Side-chain replacements in a minibinder against a Bacteroidota transcriptional regulator

A phenylalanine sitting in a loop is the most distinctive residue at this site on the target, a transcriptional regulator from Bacteroidota (possibly just one domain of it). Much of the remaining site runs along a helix of mixed hydrophobic and charged residues.

Target sequence: MLKEGKLYYSISEVAKHFNVNASLLRFWEKEFDFILKPKKNKKGNRYYTPEDVKNIETIYFLVKQSGFTLEGAKAKLKAGTEKVVEQKEIIEKLQSIRNELKYIADNL

Starting binder, 76 residues: DSNAKSARNLRKIRKENNEDLEAIFARIVRKLARRRRRGGSRSPERRVIRQVRRIFRRLNATEREVPEFLRSLAAQ

Computed backbone of the complex, before any changes:
């Protein structure tokens, strides 16, 4: 779980949060450089802003949860990240509704 | 091709979630029917329908592709 309110997150924090290897995040930095702008310290260690983490979450949704190819995810996000976030939010609302109904069904 | 596959994936996810909603609703209906046979009261059924109707009003406010079956329940 990422601690809320931080200005920066390490690559290991983000990798642990998404349950992925740090090498995958480095790969996504290269492939999605139009939306991932990580910062580097004097020793070259990468860290992410909250905006980077939000964009990584959107990439994760497309590639890991929605079955997009890398090229399909790049094309979708280049056409507009706002539309993808809107679709992700709709799906999350539907899942929340499902969980509420399941709770009612389970407790009858 | 890549765009067509991507659009189909998102529609598939939404379709599967809607099928889950239908299955969960069918469970609710079956459980209420069993309770009615045992107890004879309609009060639990009315309470559950009111709860589900409130949930669907929230869904209708944010989503236009709700299956007609589920939407009719919200109208009661």
């Amino acid at each position: 779980m990422l601690k809320e309110g931080k200005l920066y997150y390490s690559i290991s924090e983000v990798a642990k949060h998404f349950n992925v290897n740090a090498s995958l995040l480095r790969f996504w930095e290269k492939e999605f450089d139009f939306i991932l702008k990580p910062k580097k310290n004097k020793k070259g260690n990468r860290y992410y802003t909250p905006e980077d983490v939000k964009n990584i979450e959107t990439i994760y949704f497309l590639v890991k949860q929605s079955g997009f190819t890398l090229e399909g995810a790049k094309a979708k996000l280049k056409a507009g990240t706002e539309k993808v976030v809107e679709q992700k939010e709709i799906i999350e609302k539907l899942q929340s509704i499902r969980n509420e109904l399941k709770y009612i069904a389970d407790n009858l | 091709d890549s765009n067509a596959k991507s659009a189909r994936n998102l529609r598939k996810i939404r379709k599967e979630n809607n099928e889950d909603l239908e299955a969960i609703f069918a469970r609710i209906v079956r459980k209420l029917a069993r309770r009615r046979r045992r107890g004879g009261s309609r009060s639990p059924e009315r309470r559950v329908i009111r709860q589900v109707r409130r949930i669907f009003r929230r869904l209708n406010a944010t989503e236009r592709e709700v299956p007609e079956f589920l939407r009719s329940l919200a109208a009661q």

The structures came from a model and the binding effects were predicted from them, so nothing here was measured. The binder met the target with two helices. Every replacement was made in the binder, and each mutant was built on and compared with the baseline, meaning the best design up to then.

1. Ile13→Val/Asp20→Asn/Lys31→Ser, placed in the starting design, shifted predicted binding sharply for the worse. Along the first helix, Ile13 had rested on target Ser66 and Ile91, Asp20 had formed a salt bridge with target Arg98, and Lys31 had hydrogen-bonded to the target's Ala105 backbone. The mutant had no reliable placement, so the losses could not be apportioned.

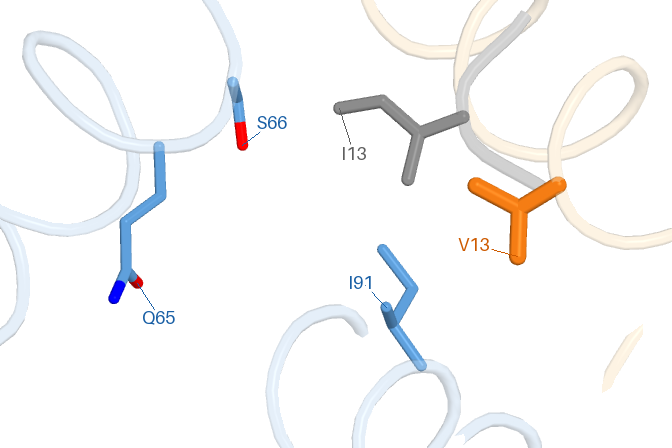
Ile13→Val near target Gln65, Ser66 and Ile91, with the old side chain gray, the new one orange and target residues blue. Only one of the repeated predictions is pictured each time, with dashes for its possible hydrogen bonds; the discussion ignores those that don't recur across predictions.

2. From what the model said, Ile24→Leu/Arg35→Asn/Ile55→Asp likely diminished binding greatly. Ile24 and second-helix Ile55 had both touched target Leu101, while Arg35 only grazed the target. No convincing complex emerged. My suspect would be the aspartate, since burying a charge against target Ile97 and Leu101 should be costly.

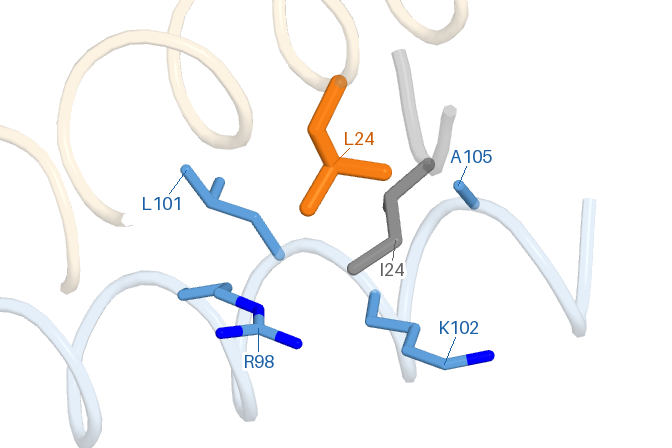
Ile24→Leu beside target Arg98, Leu101, Lys102 and Ala105.

3. For Ser2→Asp/Ser6→Ala/Lys31→Tyr, the predicted binding call was weaker than the baseline. Asp2 reached target Thr69, and Ala6 stayed on target Phe68. Tyr31 still leaned on target Leu108 but lacked lysine's hydrogen bond to the Ala105 backbone. Binder Asn9, Leu10 and Ile13 also lost contacts around the target's loop, suggesting a looser fit there.

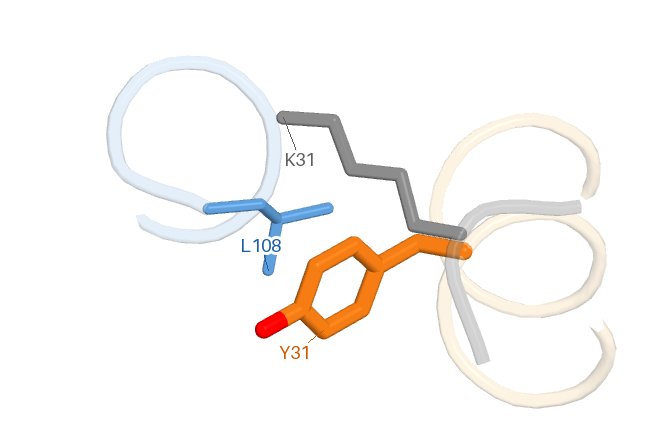
Lys31→Tyr by target Leu108, with the old binder laid onto the new pose.

4. With Arg14→Phe/Asn17→Lys, affinity was expected to decrease. Arg14 had lain against target Ile91, and Asn17 had hydrogen-bonded to the backbone of target Leu94. A long lysine might struggle to reproduce that short-range bond, but the model could not place this mutant with confidence.

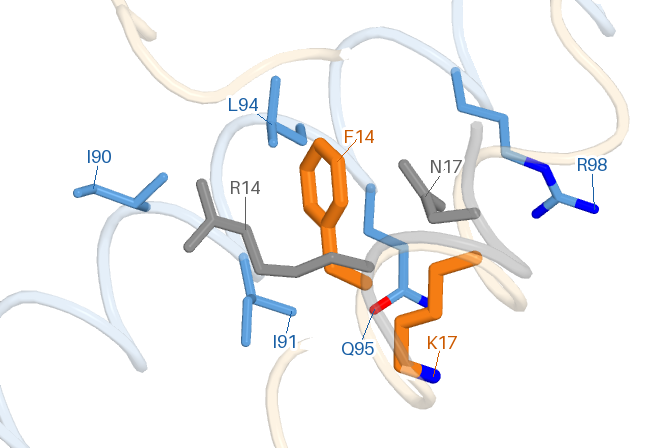
Arg14→Phe/Asn17→Lys near target Ile91, Leu94, Gln95 and Arg98.

5. Asn17→His/Gln51→Ala left predicted binding about where it was. His17 gave up the backbone bond but spread its ring over target Leu94 and Gln95, and binder Arg14 gained a hydrogen bond to target Gln87. On the second helix, Ala51 scarcely reached target Ile104, which glutamine had covered. Gains and losses may have cancelled.

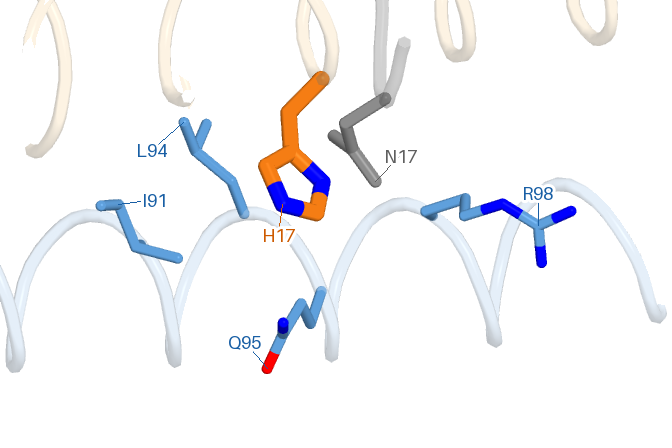
Asn17→His near target Ile91, Leu94, Gln95 and Arg98.

6. The model indicated that Leu10→Val/Arg35→Phe likely cut binding severely. Leu10 had nestled among target Phe61, Phe68 and Gln87, whereas Arg35 was peripheral. Valine is shorter and less comfortable in a helix, which could have mattered, though there was no dependable structure to check.

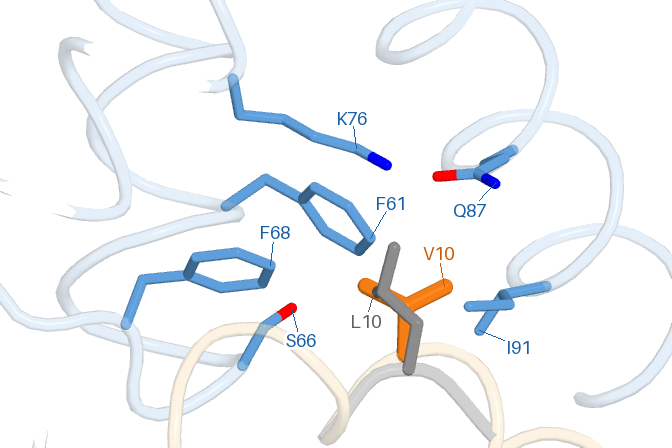
Leu10→Val among target Phe61, Phe68, Gln87 and Ile91.

7. The prediction for Arg27→Val/Ile28→Tyr was much weaker binding, with no settled pose. Arg27 had paired with target Asp106, and Ile28 had fitted against target Ile104, Ala105 and Leu108. Valine could not make that salt bridge, and tyrosine was plausibly too large and polar for the aliphatic patch.

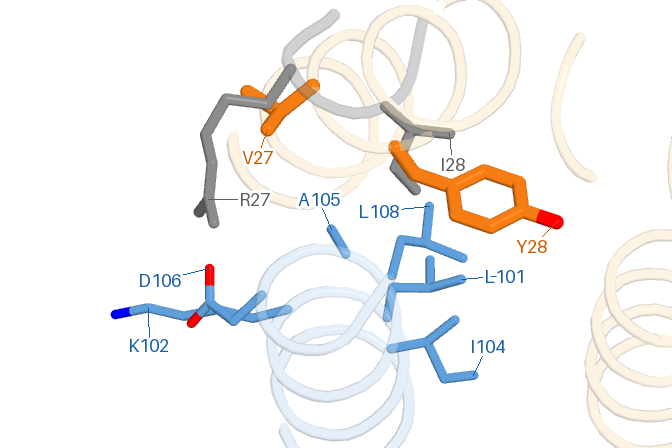
Arg27→Val/Ile28→Tyr near target Ile104, Ala105, Asp106 and Leu108.

8. Given Ile13→Val/Asp20→Gln, affinity would probably stay about the same. Val13 kept target Ile91 while losing Ser66. Gln20 exchanged the salt bridge with target Arg98 for a hydrogen bond, and binder Asn17 bonded to that arginine too. Apparently position 20 did not need a negative charge, and valine at 13 was tolerable in this company.

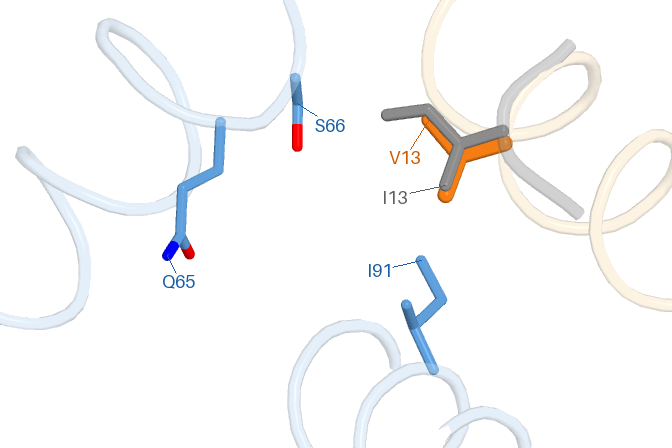
Ile13→Val beside target Gln65, Ser66 and Ile91.

9. Putting Arg27→Lys/Ile28→Glu/Arg58→Lys into the baseline moved predicted binding far in the unfavorable direction. Both lysines preserved the charge of arginines that had paired with target Asp106 and Glu100. Glu28, however, brought an acid to the hydrophobic patch around target Leu108. That seemed the likeliest trouble, but no trustworthy pose was available.

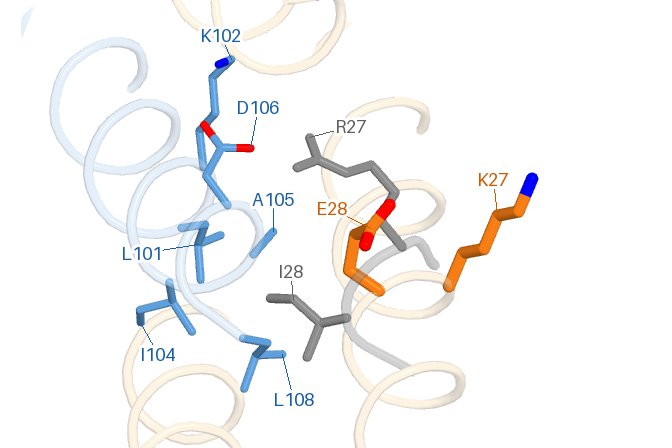
Arg27→Lys/Ile28→Glu near target Ile104, Asp106 and Leu108, with the mutant laid onto the earlier design's pose.

10. According to the model, Asn17→His/Arg27→Glu likely enhanced binding, and this mutant became the baseline. His17 again covered target Leu94 and Gln95, while binder Arg14 gained contacts with target Gln87 and Ile90. Glu27 touched target Ala105 but turned the salt bridge with Asp106 into a like-charge pairing, and binder Asn9 lost its backbone bonds to the target. The contacts did not fully explain the gain.

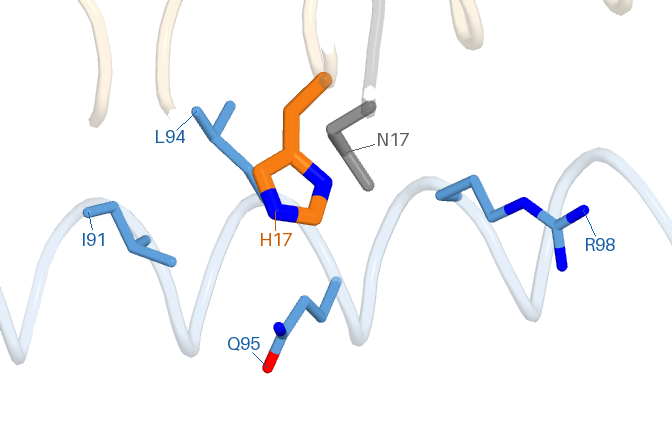
Asn17→His alongside target Leu94, Gln95 and Arg98.

11. Ser6→Gln/Asn9→Phe drew a predicted call of much weaker binding than the baseline. Both original residues sat early in the first helix, against target Phe68. Both replacements added bulk, but without a credible complex I could not tell why they failed here.

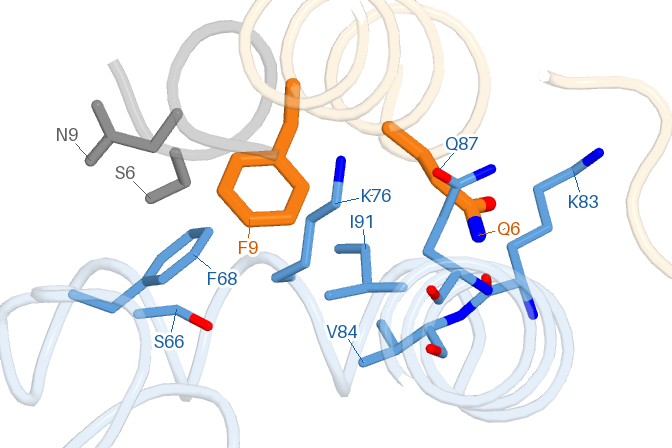
Ser6→Gln/Asn9→Phe near target Ser66, Phe68, Lys76 and Gln87, with the mutant laid onto the earlier design's pose.

12. With Glu27→Val/Glu63→Phe, affinity was predicted to fall. Val27 removed the like charge near target Asp106 but nearly lost touch with Ala105. On the second helix, Phe63 added target Ile90 to the existing Leu94 contact. Both looked reasonable chemically, a reminder that extra hydrophobic contact does not guarantee a better design.

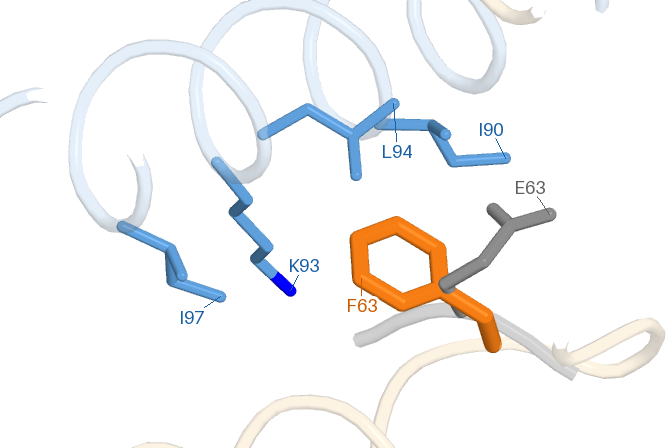
Glu63→Phe near target Ile90, Lys93, Leu94 and Ile97.

13. Asn3→Asp/Ile13→Thr/Val52→Ile shifted modelled binding unfavorably. Ile52 reached target Leu101, but neither Asp3 nor Thr13 held a steady contact. Asn3 had been marginal anyway, whereas Ile13 had packed against target Ser66 and Ile91. Since similarly sized valine had kept Ile91, threonine's polar hydroxyl was a plausible culprit.

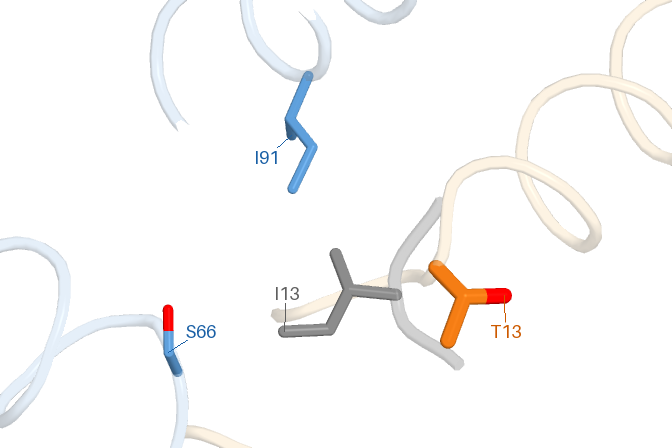
Ile13→Thr by target Ser66 and Ile91.

14. As the model saw it, Asp20→Ile/Arg35→Ile/Thr62→Val likely strengthened binding, so all three were carried forward. Asp20 had by now almost lost target Arg98, and Ile20 packed against it, presumably using arginine's hydrocarbon stem. Val62 touched target Lys93 and Leu94 instead of Ile90 and Lys93, while Ile35 largely let go of Leu108. The binder's N-terminal contacts also rearranged: Asn3 bonded to target Lys76 and Lys5 to the Gly67 backbone, while Leu10 left target Phe61, Phe68 and Gln87.

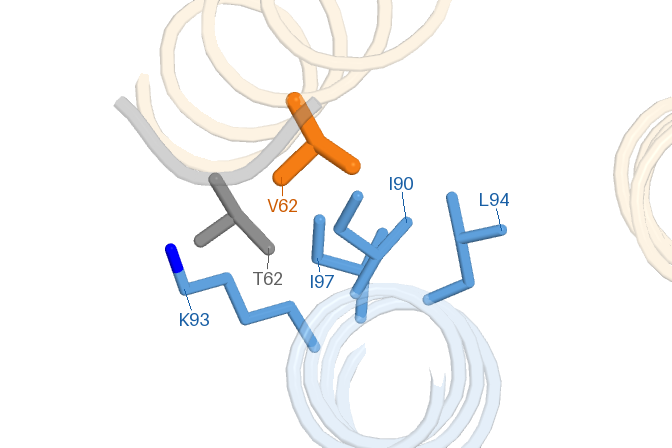
Thr62→Val near target Ile90, Lys93, Leu94 and Ile97.

15. For Ile28→Arg/Leu32→Phe/Arg58→Lys, the computed verdict was greatly weakened binding. Lys58 kept both the salt bridge to target Glu100 and the contact with Ile97. In contrast, Arg28 abandoned target Leu101, Ile104 and Ala105 and only brushed Leu108, which Phe32 lost as well. That pointed to lost packing at the target's C-terminal end.

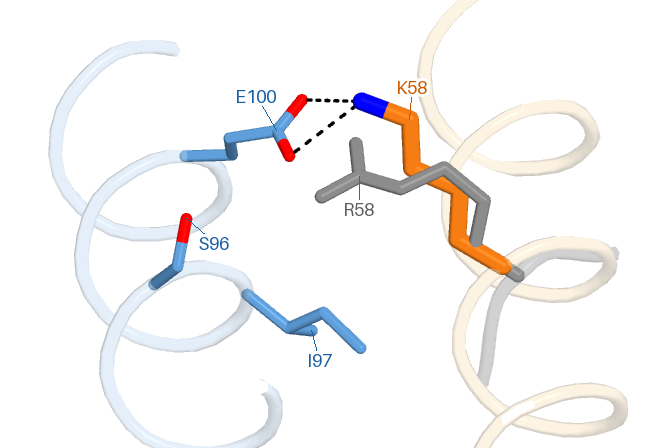
Arg58→Lys beside target Ser96, Ile97 and Glu100.

16. After His17→Arg/Phe25→Ile, affinity was expected to drop steeply. Ile25 improved on phenylalanine's glancing contact with target Leu101. Arg17 still touched target Leu94 but lost the backbone hydrogen bond that histidine made in this baseline. The binder shifted, breaking its Asn3 and Lys5 bonds. Together with mutant 4, this hinted that long cationic side chains suited position 17 poorly.

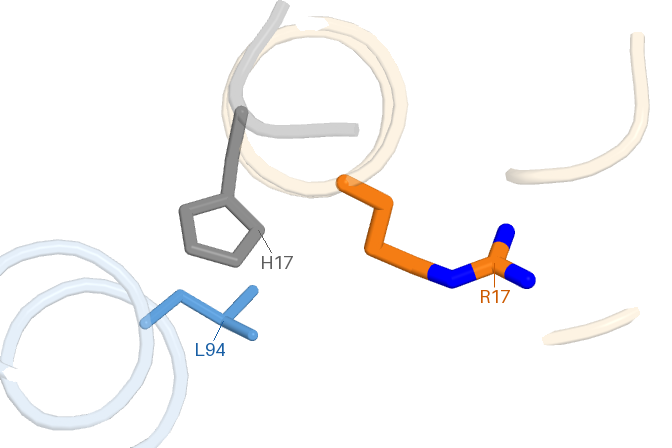
His17→Arg at target Leu94, with the old binder laid onto the new pose.

17. Leu10→Tyr/Leu21→Phe, introduced into the baseline, pushed predicted binding strongly downward. Tyr10 added target Gln87 and Ile90 to its Ile91 contact, while Phe21 kept target Leu101 but lost Arg98. Binder Lys5 came off target Gly67, and binder Val52 off Leu101. The larger rings may have disturbed how the helices seated.

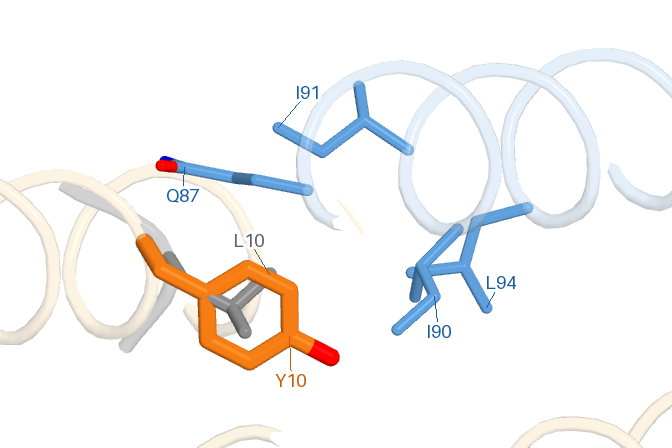
Leu10→Tyr against target Gln87, Ile90, Ile91 and Leu94.

18. By the model's account, Leu32→Tyr/Arg58→Leu likely reduced binding greatly, and no firm pose was found. Leu32 had covered target Leu108, and Arg58 had combined packing on target Ile97 with a salt bridge to Glu100. Leucine could not supply that charge, and this was another aromatic at 32 in a losing mutant, so either might have contributed.

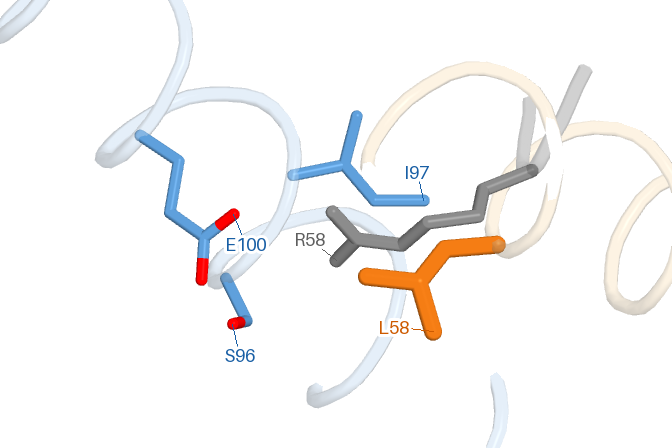
Arg58→Leu near target Ser96, Ile97 and Glu100.

19. For Ser6→Gln/Asn9→Phe, the predicted call was stronger binding than the baseline, and both were kept. Gln6 retained serine's bonds to target Lys76 and Gln87, added bonds to Gln87 and the Lys83 backbone, and packed on Phe68. Phe9 traded a bond to the target's Ser66 backbone for packing against Phe61, Gln65, Ser66 and Ile91. This same pair had failed in mutant 11. The replacements from mutant 14 had since changed the contacts here, and Leu10's departure from target Phe61 may have made room for the ring.

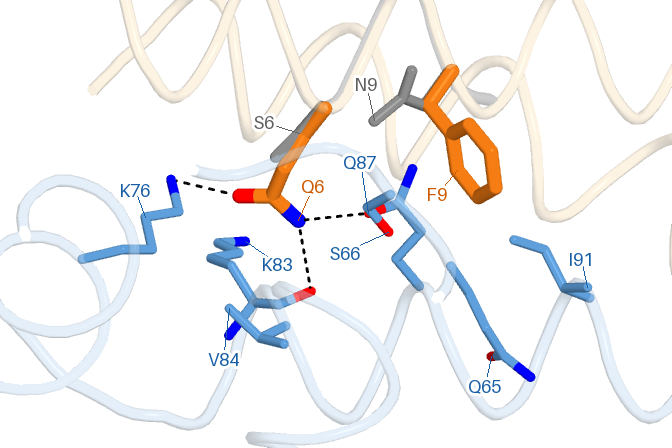
Ser6→Gln/Asn9→Phe among target Ser66, Lys76, Lys83, Gln87 and Ile91.

Mutant 19 was the best design overall, with a confidently modelled interface and far better predicted binding than the start. It carried Ser6→Gln/Asn9→Phe/Asn17→His/Asp20→Ile/Arg27→Glu/Arg35→Ile/Thr62→Val.

Final binder: DSNAKQARFLRKIRKEHNEILEAIFAEIVRKLARIRRRGGSRSPERRVIRQVRRIFRRLNAVEREVPEFLRSLAAQ

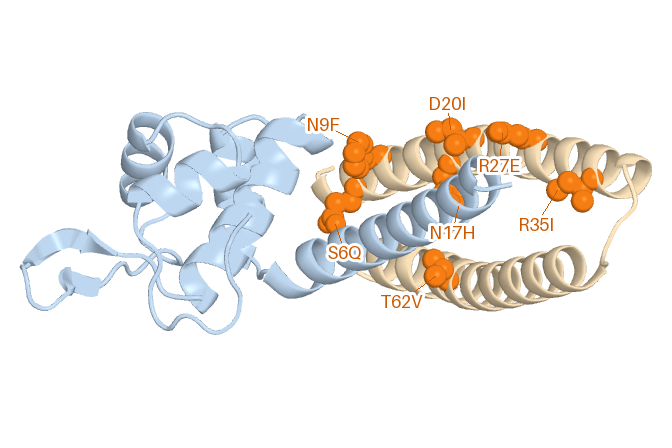
The whole final complex, with the target pale blue, the binder pale orange and side chains that differ from the start as orange spheres.

The predictions favored a hydrophobic stripe following the target's helix: binder Leu10 and Ile13 on target Ile91, Leu21, Ile24, Val52 and Ile55 around target Leu101, and Ile28 and Leu32 on target Leu108. Isoleucine at 20 and valine at 62 extended it over target Arg98 and Leu94. Near the target's loop, they favored glutamine at 6 bonding to target Lys76 and Gln87, and phenylalanine at 9 against target Phe61, but only after the replacements of mutant 14.

Among the polar positions, the predictions favored histidine at 17 on target Leu94, lysine at 31 reaching the target's Ala105 backbone, and a positive charge at 58 for target Glu100. Glutamate at 27 paired with target Lys102 in the final model, despite nearby Asp106. Because replacements always came in groups, these preferences remained inferences. The things to avoid appeared to be charges at 28 or 55, a polar residue at 13, long cations at 17, and aromatics in place of the aliphatic side chains at 10, 21, 28 and 32.